User: What surface does this minibinder cover on its target, the bacterial chemotaxis protein CheX?

Target: MIDEIEKKAIAVIAQVFETMFFTPVAVQQGESEDLYSPIKSFSAFLRGEIGFEGKHCGTLILSVPVELAKTMASNFMGLEEESASDSQAVDMVNELCNMICGNLFSQLDKKTVWNLTIPQTREVSGQAMDAGNGDQAMSVRFNAEGYPVQLQIQFTPAA

Starting binder: QEELSREEQAEAMAAVVIKRISRYEVSEEDRGEREEYIKAMFFVIELLAKTDDREERRELRRMLRFLMKEFRKRFRKKR

Structure prediction before any mutation:
Amino acid sequence: MIDEIEKKAIAVIAQVFETMFFTPVAVQQGESEDLYSPIKSFSAFLRGEIGFEGKHCGTLILSVPVELAKTMASNFMGLEEESASDSQAVDMVNELCNMICGNLFSQLDKKTVWNLTIPQTREVSGQAMDAGNGDQAMSVRFNAEGYPVQLQIQFTPAA
Amino acid sequence: QEELSREEQAEAMAAVVIKRISRYEVSEEDRGEREEYIKAMFFVIELLAKTDDREERRELRRMLRFLMKEFRKRFRKKR
Repeated sequence: MIDEIEKKAIAVIAQVFETMFFTPVAVQQGESEDLYSPIKSFSAFLRGEIGFEGKHCGTLILSVPVELAKTMASNFMGLEEESASDSQAVDMVNELCNMICGNLFSQLDKKTVWNLTIPQTREVSGQAMDAGNGDQAMSVRFNAEGYPVQLQIQFTPAA
Repeated sequence: QEELSREEQAEAMAAVVIKRISRYEVSEEDRGEREEYIKAMFFVIELLAKTDDREERRELRRMLRFLMKEFRKRFRKKR
């Protein structure tokens, strides 16, 4: 089930980015690097968190560079390029968390009632992005046309 | 299990385009130009449904983003 969850999560995030933002997403490790879109360094990221409860319980975490979040927010809301405010970028990451988490778990088990929390998004430094890799059930890094994106899912142990 | 086919992805992209362009005013003076942008965007989406080459698909996605960006610059958003 965990390997299946990871596989579907990769597919869901790629589908959301491709269909909603026309942006291809590739797993950063285990695939050929895109010679025209090498990963860039960023100092500030937005880290969105959303909890899920159902057959499995835990937290889904999405981290994207602030610059990318603003571009996506401007595109999604129909604003001028990069005119999105910090709060609109936060709202965009919250919506991404909803879309990815909702799609992932509804695809895993249609008959399970999945309860999602209200997503919370905050800005973090690029250094803090690596925190929490030790105990996660899955963590995958992506290249979204040069933007580093990270998806993490942490499961709460069953009693 | 089953990911969306190229045709299903193209249909999803088309739906997104339709929803986004509906947010922009239609004036009689600009109707022809607006229609040209819309036709161009749907043509790119149609090509994405039929193209397997990775580099060509990347170029097509860039073109779609460019056309949508230019559309938003050219036409006035409702409300």

Model: Its first and third helices cover a patch of helices and loops, including CheX Glu18 to Pro24 and Asn75 to Glu81, with Tyr36 and Glu145 nearby. All structures and outcomes here are computed, not measured. Each design is compared with the parent, the best design so far.

User: Is binder Leu64→Phe predicted to strengthen or weaken binding?

Model: It is predicted to weaken it. Leu64, in the third helix, rests against CheX Phe22, and with phenylalanine no reliable binding arrangement emerges. The rigid ring may be too bulky there. Leucine stays.

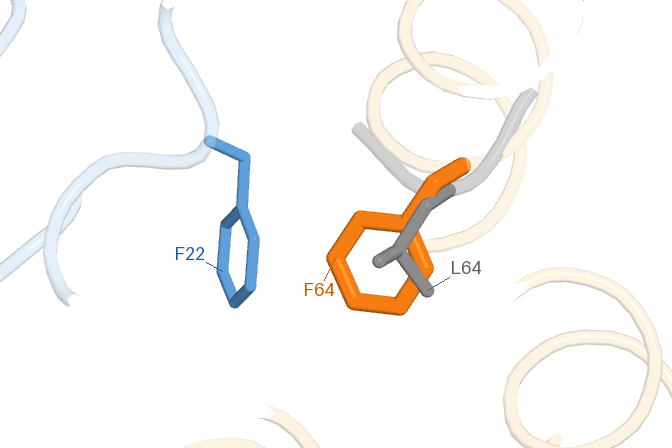
Leu64→Phe beside CheX Phe22, with the old side chain gray, the new one orange and target residues blue. Throughout, dashed lines are the polar contacts of just the one model drawn; the discussion ignores those that don't recur across predictions.

User: How would you categorise Leu4→Tyr?

Model: As affinity-neutral in the predictions. Leu4, in the binder's opening loop, touches CheX Gln15, and tyrosine also reaches Thr19. Binder Glu3 loses contact with CheX Ala11, and binder Arg20 its hydrogen bond to CheX Asn75, perhaps offsetting that gain. The parent stands.

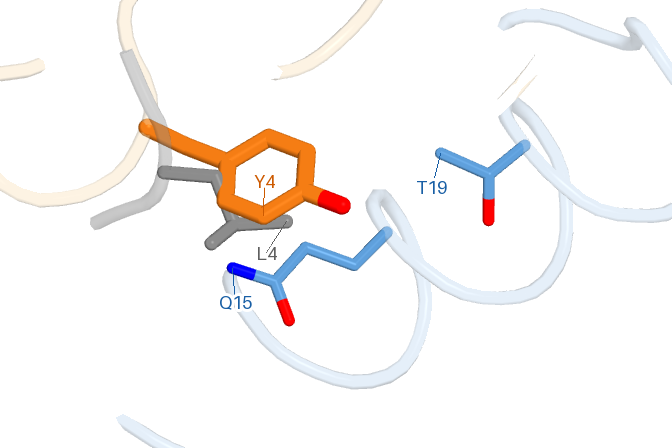
Leu4→Tyr with CheX Gln15 and Thr19.

User: Would Glu55→Ser bind less well than the parent?

Model: No, about as well, by prediction. Glu55, in the third helix, lies against CheX Tyr36, while the shorter serine makes no lasting contact. That touch seems dispensable, though the edit isn't kept.

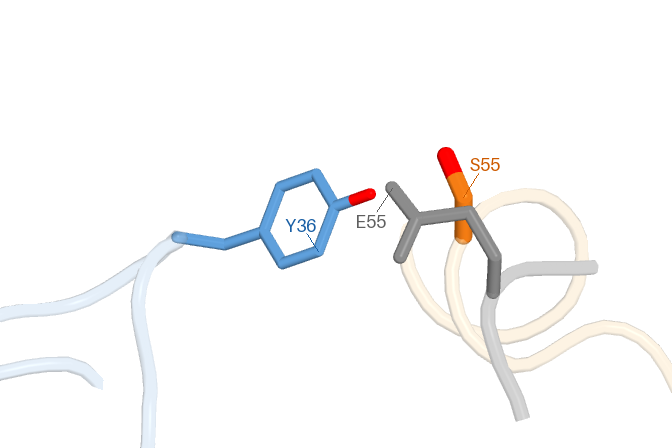
Glu55→Ser near CheX Tyr36.

User: Does Arg65→Lys strengthen or weaken binding?

Model: Neither; predicted binding stays about the same. Like arginine, lysine at this third-helix position leans on CheX Phe22, hydrogen-bonds to its backbone and forms a salt bridge with Glu145. Either long, positive side chain appears to serve, although binder Arg20 loses its bond to CheX Asn75. Arginine remains.

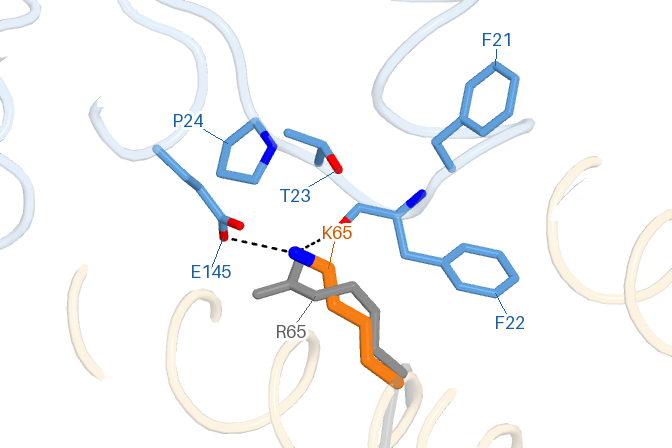
Arg65→Lys with CheX Phe21 to Pro24 and Glu145.

User: Which category fits Val16→Thr?

Model: Affinity-enhancing, with a large predicted gain. Val16, in the first helix, only grazes CheX Thr19, Met20 and Phe22. Threonine hydrogen-bonds to the Thr19 backbone and settles against the other two, while binder Glu3 leaves CheX Ala11. Threonine is close to valine in shape, so it probably adds an anchoring hydroxyl without crowding the site. This design becomes the parent.

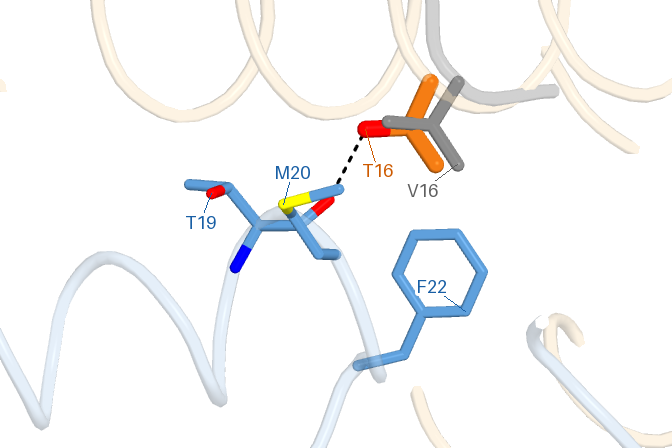
Val16→Thr with CheX Thr19, Met20 and Phe22.

User: Would Lys73→Val bind less well than this parent?

Model: No, it is expected to bind about as well. Lys73, in the third helix, forms a salt bridge with CheX Glu81, whereas valine merely brushes Glu80. Binder Lys69 gains a bridge to CheX Glu82, which may compensate. The edit is set aside.

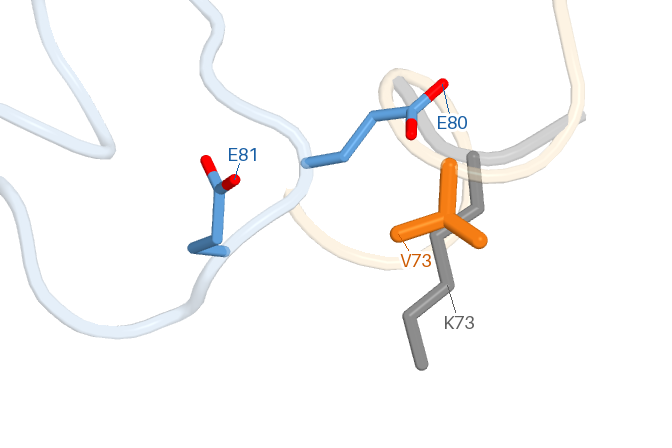
Lys73→Val near CheX Glu80 and Glu81.

User: Is binding stronger or weaker with Tyr24→Pro?

Model: Much weaker, the predictions say. Tyr24, in the loop after the first helix, has only slight contact with CheX Gly78 in this parent, yet the proline design finds no dependable placement. So light a contact doesn't explain the loss; proline may distort the binder's backbone. Tyrosine stays.

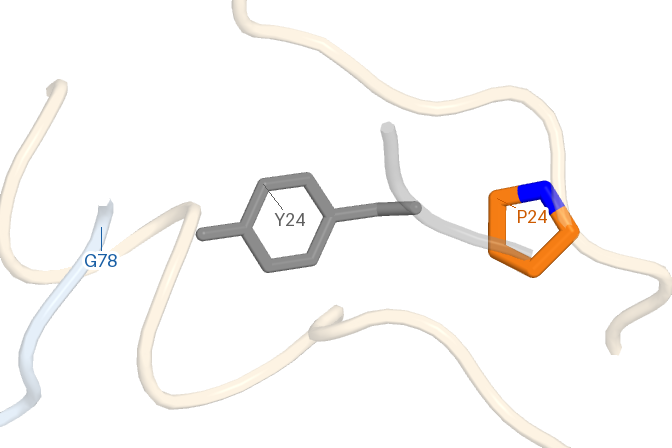
Tyr24→Pro near CheX Gly78, with the variant laid onto the parent's pose.

User: How is Leu64→Phe categorised now that the parent carries Thr16?

Model: As strongly affinity-reducing in the predictions. Leucine still meets CheX Phe22, and phenylalanine again leaves the complex without a trustworthy structure. The same direction in both backgrounds suggests a space that suits leucine's size and shape. The parent is unchanged.

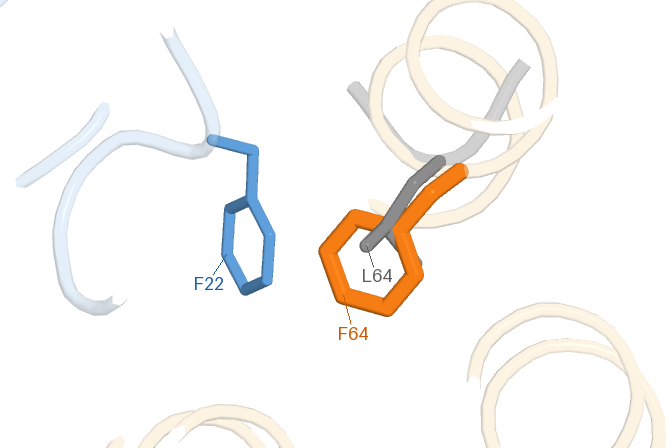
Leu64→Phe beside CheX Phe22.

User: Would Arg72→Asn bind less well?

Model: No, predicted binding is similar. Arg72, in the third helix, lies over CheX Gly78 and hydrogen-bonds to the Leu79 backbone; asparagine keeps only the Gly78 contact. Binder Arg23 and Arg76 pick up CheX Met77 and Glu80 respectively, while binder Lys77 loses its bond to the Met77 backbone. Positive charge seems unnecessary at position 72, but the edit isn't adopted.

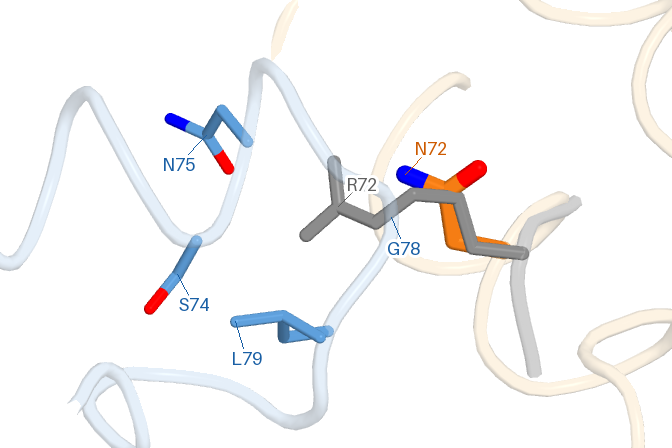
Arg72→Asn with CheX Ser74, Asn75, Gly78 and Leu79.

User: Does Met13→His strengthen binding or weaken it?

Model: It is predicted to weaken it greatly. Met13, in the first helix, nestles against CheX Glu18 and Phe22, and with histidine no convincing complex forms. A stiff, polar ring probably cannot replace a flexible, hydrophobic chain here. Methionine is retained.

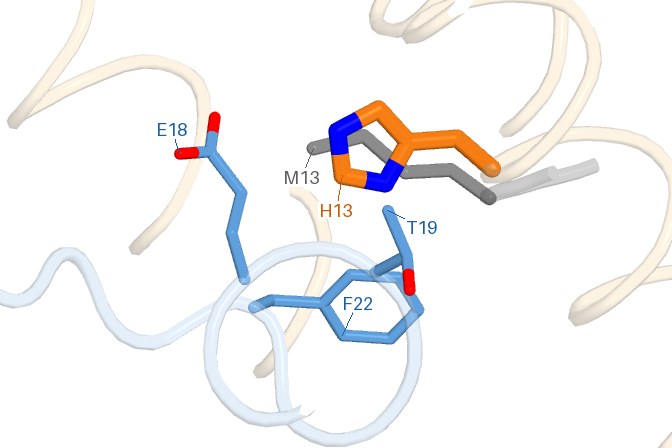
Met13→His with CheX Glu18, Thr19 and Phe22.

User: Where does Arg72→Tyr fall?

Model: It is computed to be affinity-enhancing. Tyrosine keeps the contact with CheX Gly78, trades the Leu79 backbone bond for one to the Asn75 backbone, and also rests on Asn75. Binder Arg76 gains a bond to the Gly78 backbone and touches Glu80, while binder Arg58 and Lys77 lose their links to CheX Asp34 and Met77 respectively. Since asparagine was neutral, the benefit likely comes from tyrosine's broad ring and hydroxyl, not simply from removing arginine. This is the new parent.

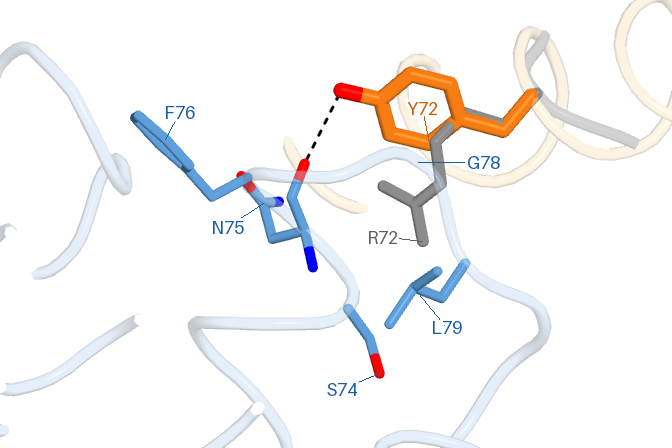
Arg72→Tyr with CheX Ser74, Asn75, Phe76, Gly78 and Leu79.

User: Would Lys69→Gln bind less well than that?

Model: No, about equally well in the predictions. Lys69, in the third helix, touches CheX Glu81 and forms a salt bridge with it. Glutamine keeps the touch and replaces the bridge with a hydrogen bond to Asn75, apparently an even exchange. Lysine stays.

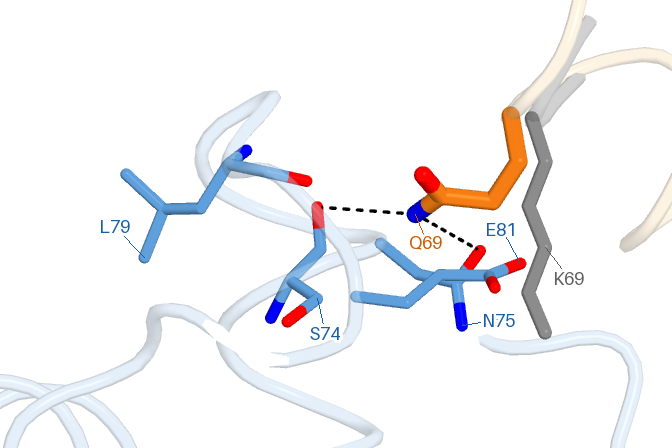
Lys69→Gln with CheX Ser74, Asn75, Leu79 and Glu81.

User: Is Arg61→Phe expected to strengthen or weaken binding?

Model: It is expected to strengthen it. Arg61, in the third helix, lies against CheX Glu18 and Pro24, with a salt bridge to Glu18. Phenylalanine gives up the bridge, but touches both residues and adds Phe22. Binder Met13 and Arg57 also let go of Glu18, while binder Tyr24 bonds to the CheX Gly78 backbone and binder Arg58 engages Asp34 and Glu145. Covering the hydrophobic Phe22 and Pro24 plausibly outweighs the lost charge pairs. The edit joins the parent.

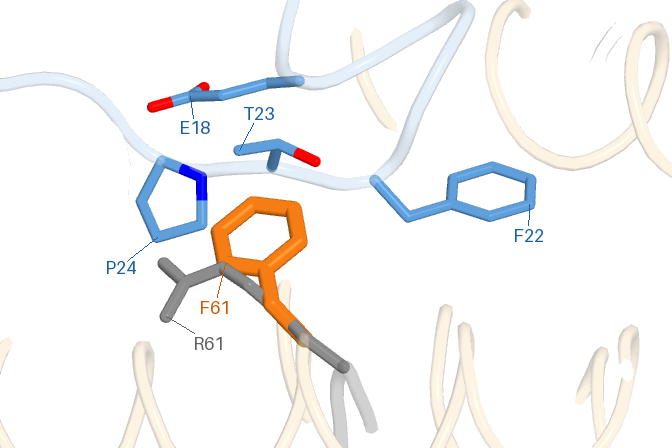
Arg61→Phe with CheX Glu18, Phe22, Thr23 and Pro24.

User: What category does Ala12→Lys belong in?

Model: Affinity-neutral, as modelled. Both residues touch CheX Thr19 from the first helix, so the longer chain finds no new partner. Elsewhere, binder Glu55 comes near the similarly negative CheX Asp34. Alanine is kept.

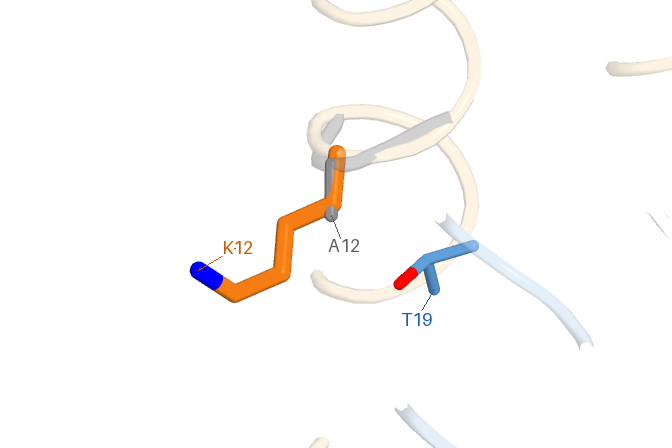
Ala12→Lys beside CheX Thr19.

User: Would Gln9→Glu bind less well than the parent?

Model: No, predicted binding hardly changes. Gln9, in the first helix, skims CheX Glu18 and Thr19. Glutamate puts a negative charge near Glu18, but binder Arg57 regains its bridge to that residue, possibly balancing the repulsion. Glutamine remains.

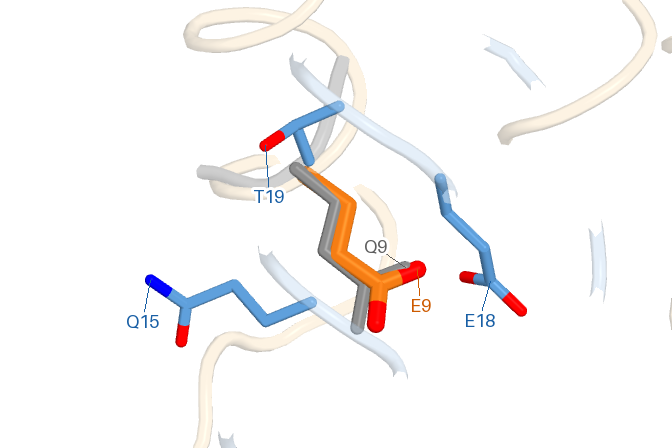
Gln9→Glu with CheX Gln15, Glu18 and Thr19.

User: Does Glu2→Ser make binding stronger or weaker?

Model: Neither; it stays about the same in the predictions. Glu2, in the opening loop, only brushes CheX Lys8 and Gln107. Serine does likewise and also grazes Gln15, so this position seems to contribute little. The parent stands.

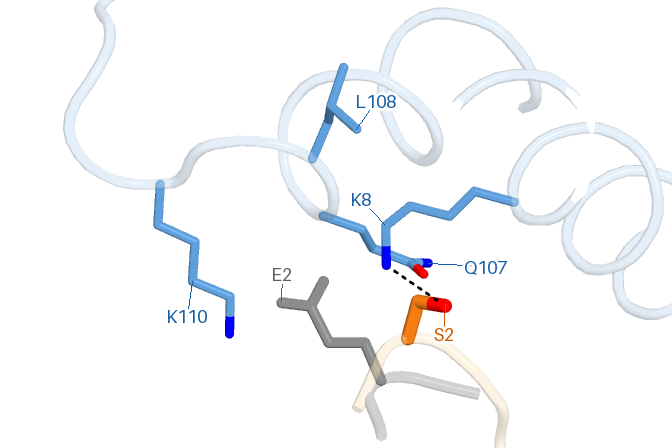
Glu2→Ser with CheX Lys8, Gln107, Leu108 and Lys110.

User: Which design is best overall?

Model: The one carrying Val16→Thr, Arg72→Tyr and Arg61→Phe. It is predicted to bind far better than the starting design, and its interface is modelled with confidence.

Final binder: QEELSREEQAEAMAATVIKRISRYEVSEEDRGEREEYIKAMFFVIELLAKTDDREERRELFRMLRFLMKEFYKRFRKKR

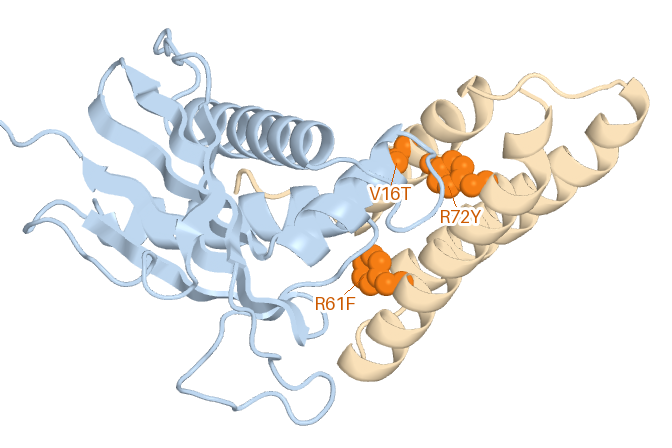
The final complex, with CheX pale blue, the binder pale orange and side chains that differ from the start as orange spheres.

User: What does CheX want from a binder?

Model: The predictions favor close, largely hydrophobic cover around CheX Phe22: flexible Met13, aromatic Phe61 and aliphatic Leu64 on the binder, joined by Met68. They also favor hydrogen bonds to the target's backbone, from the small Thr16 to CheX Thr19 and from the aromatic Tyr72 to CheX Asn75. Binder Arg20, Arg23 and Arg76 add further backbone bonds, though they were never edited.

At binder position 65, arginine or lysine can span CheX Phe22 and Glu145. Binder positions 2, 4, 9, 12, 55, 69 and 73 tolerate the edits tried without clear gain, and a salt bridge can be worth trading for better packing, as at position 61. The predictions advise against phenylalanine at binder position 64, histidine at 13 and proline at 24.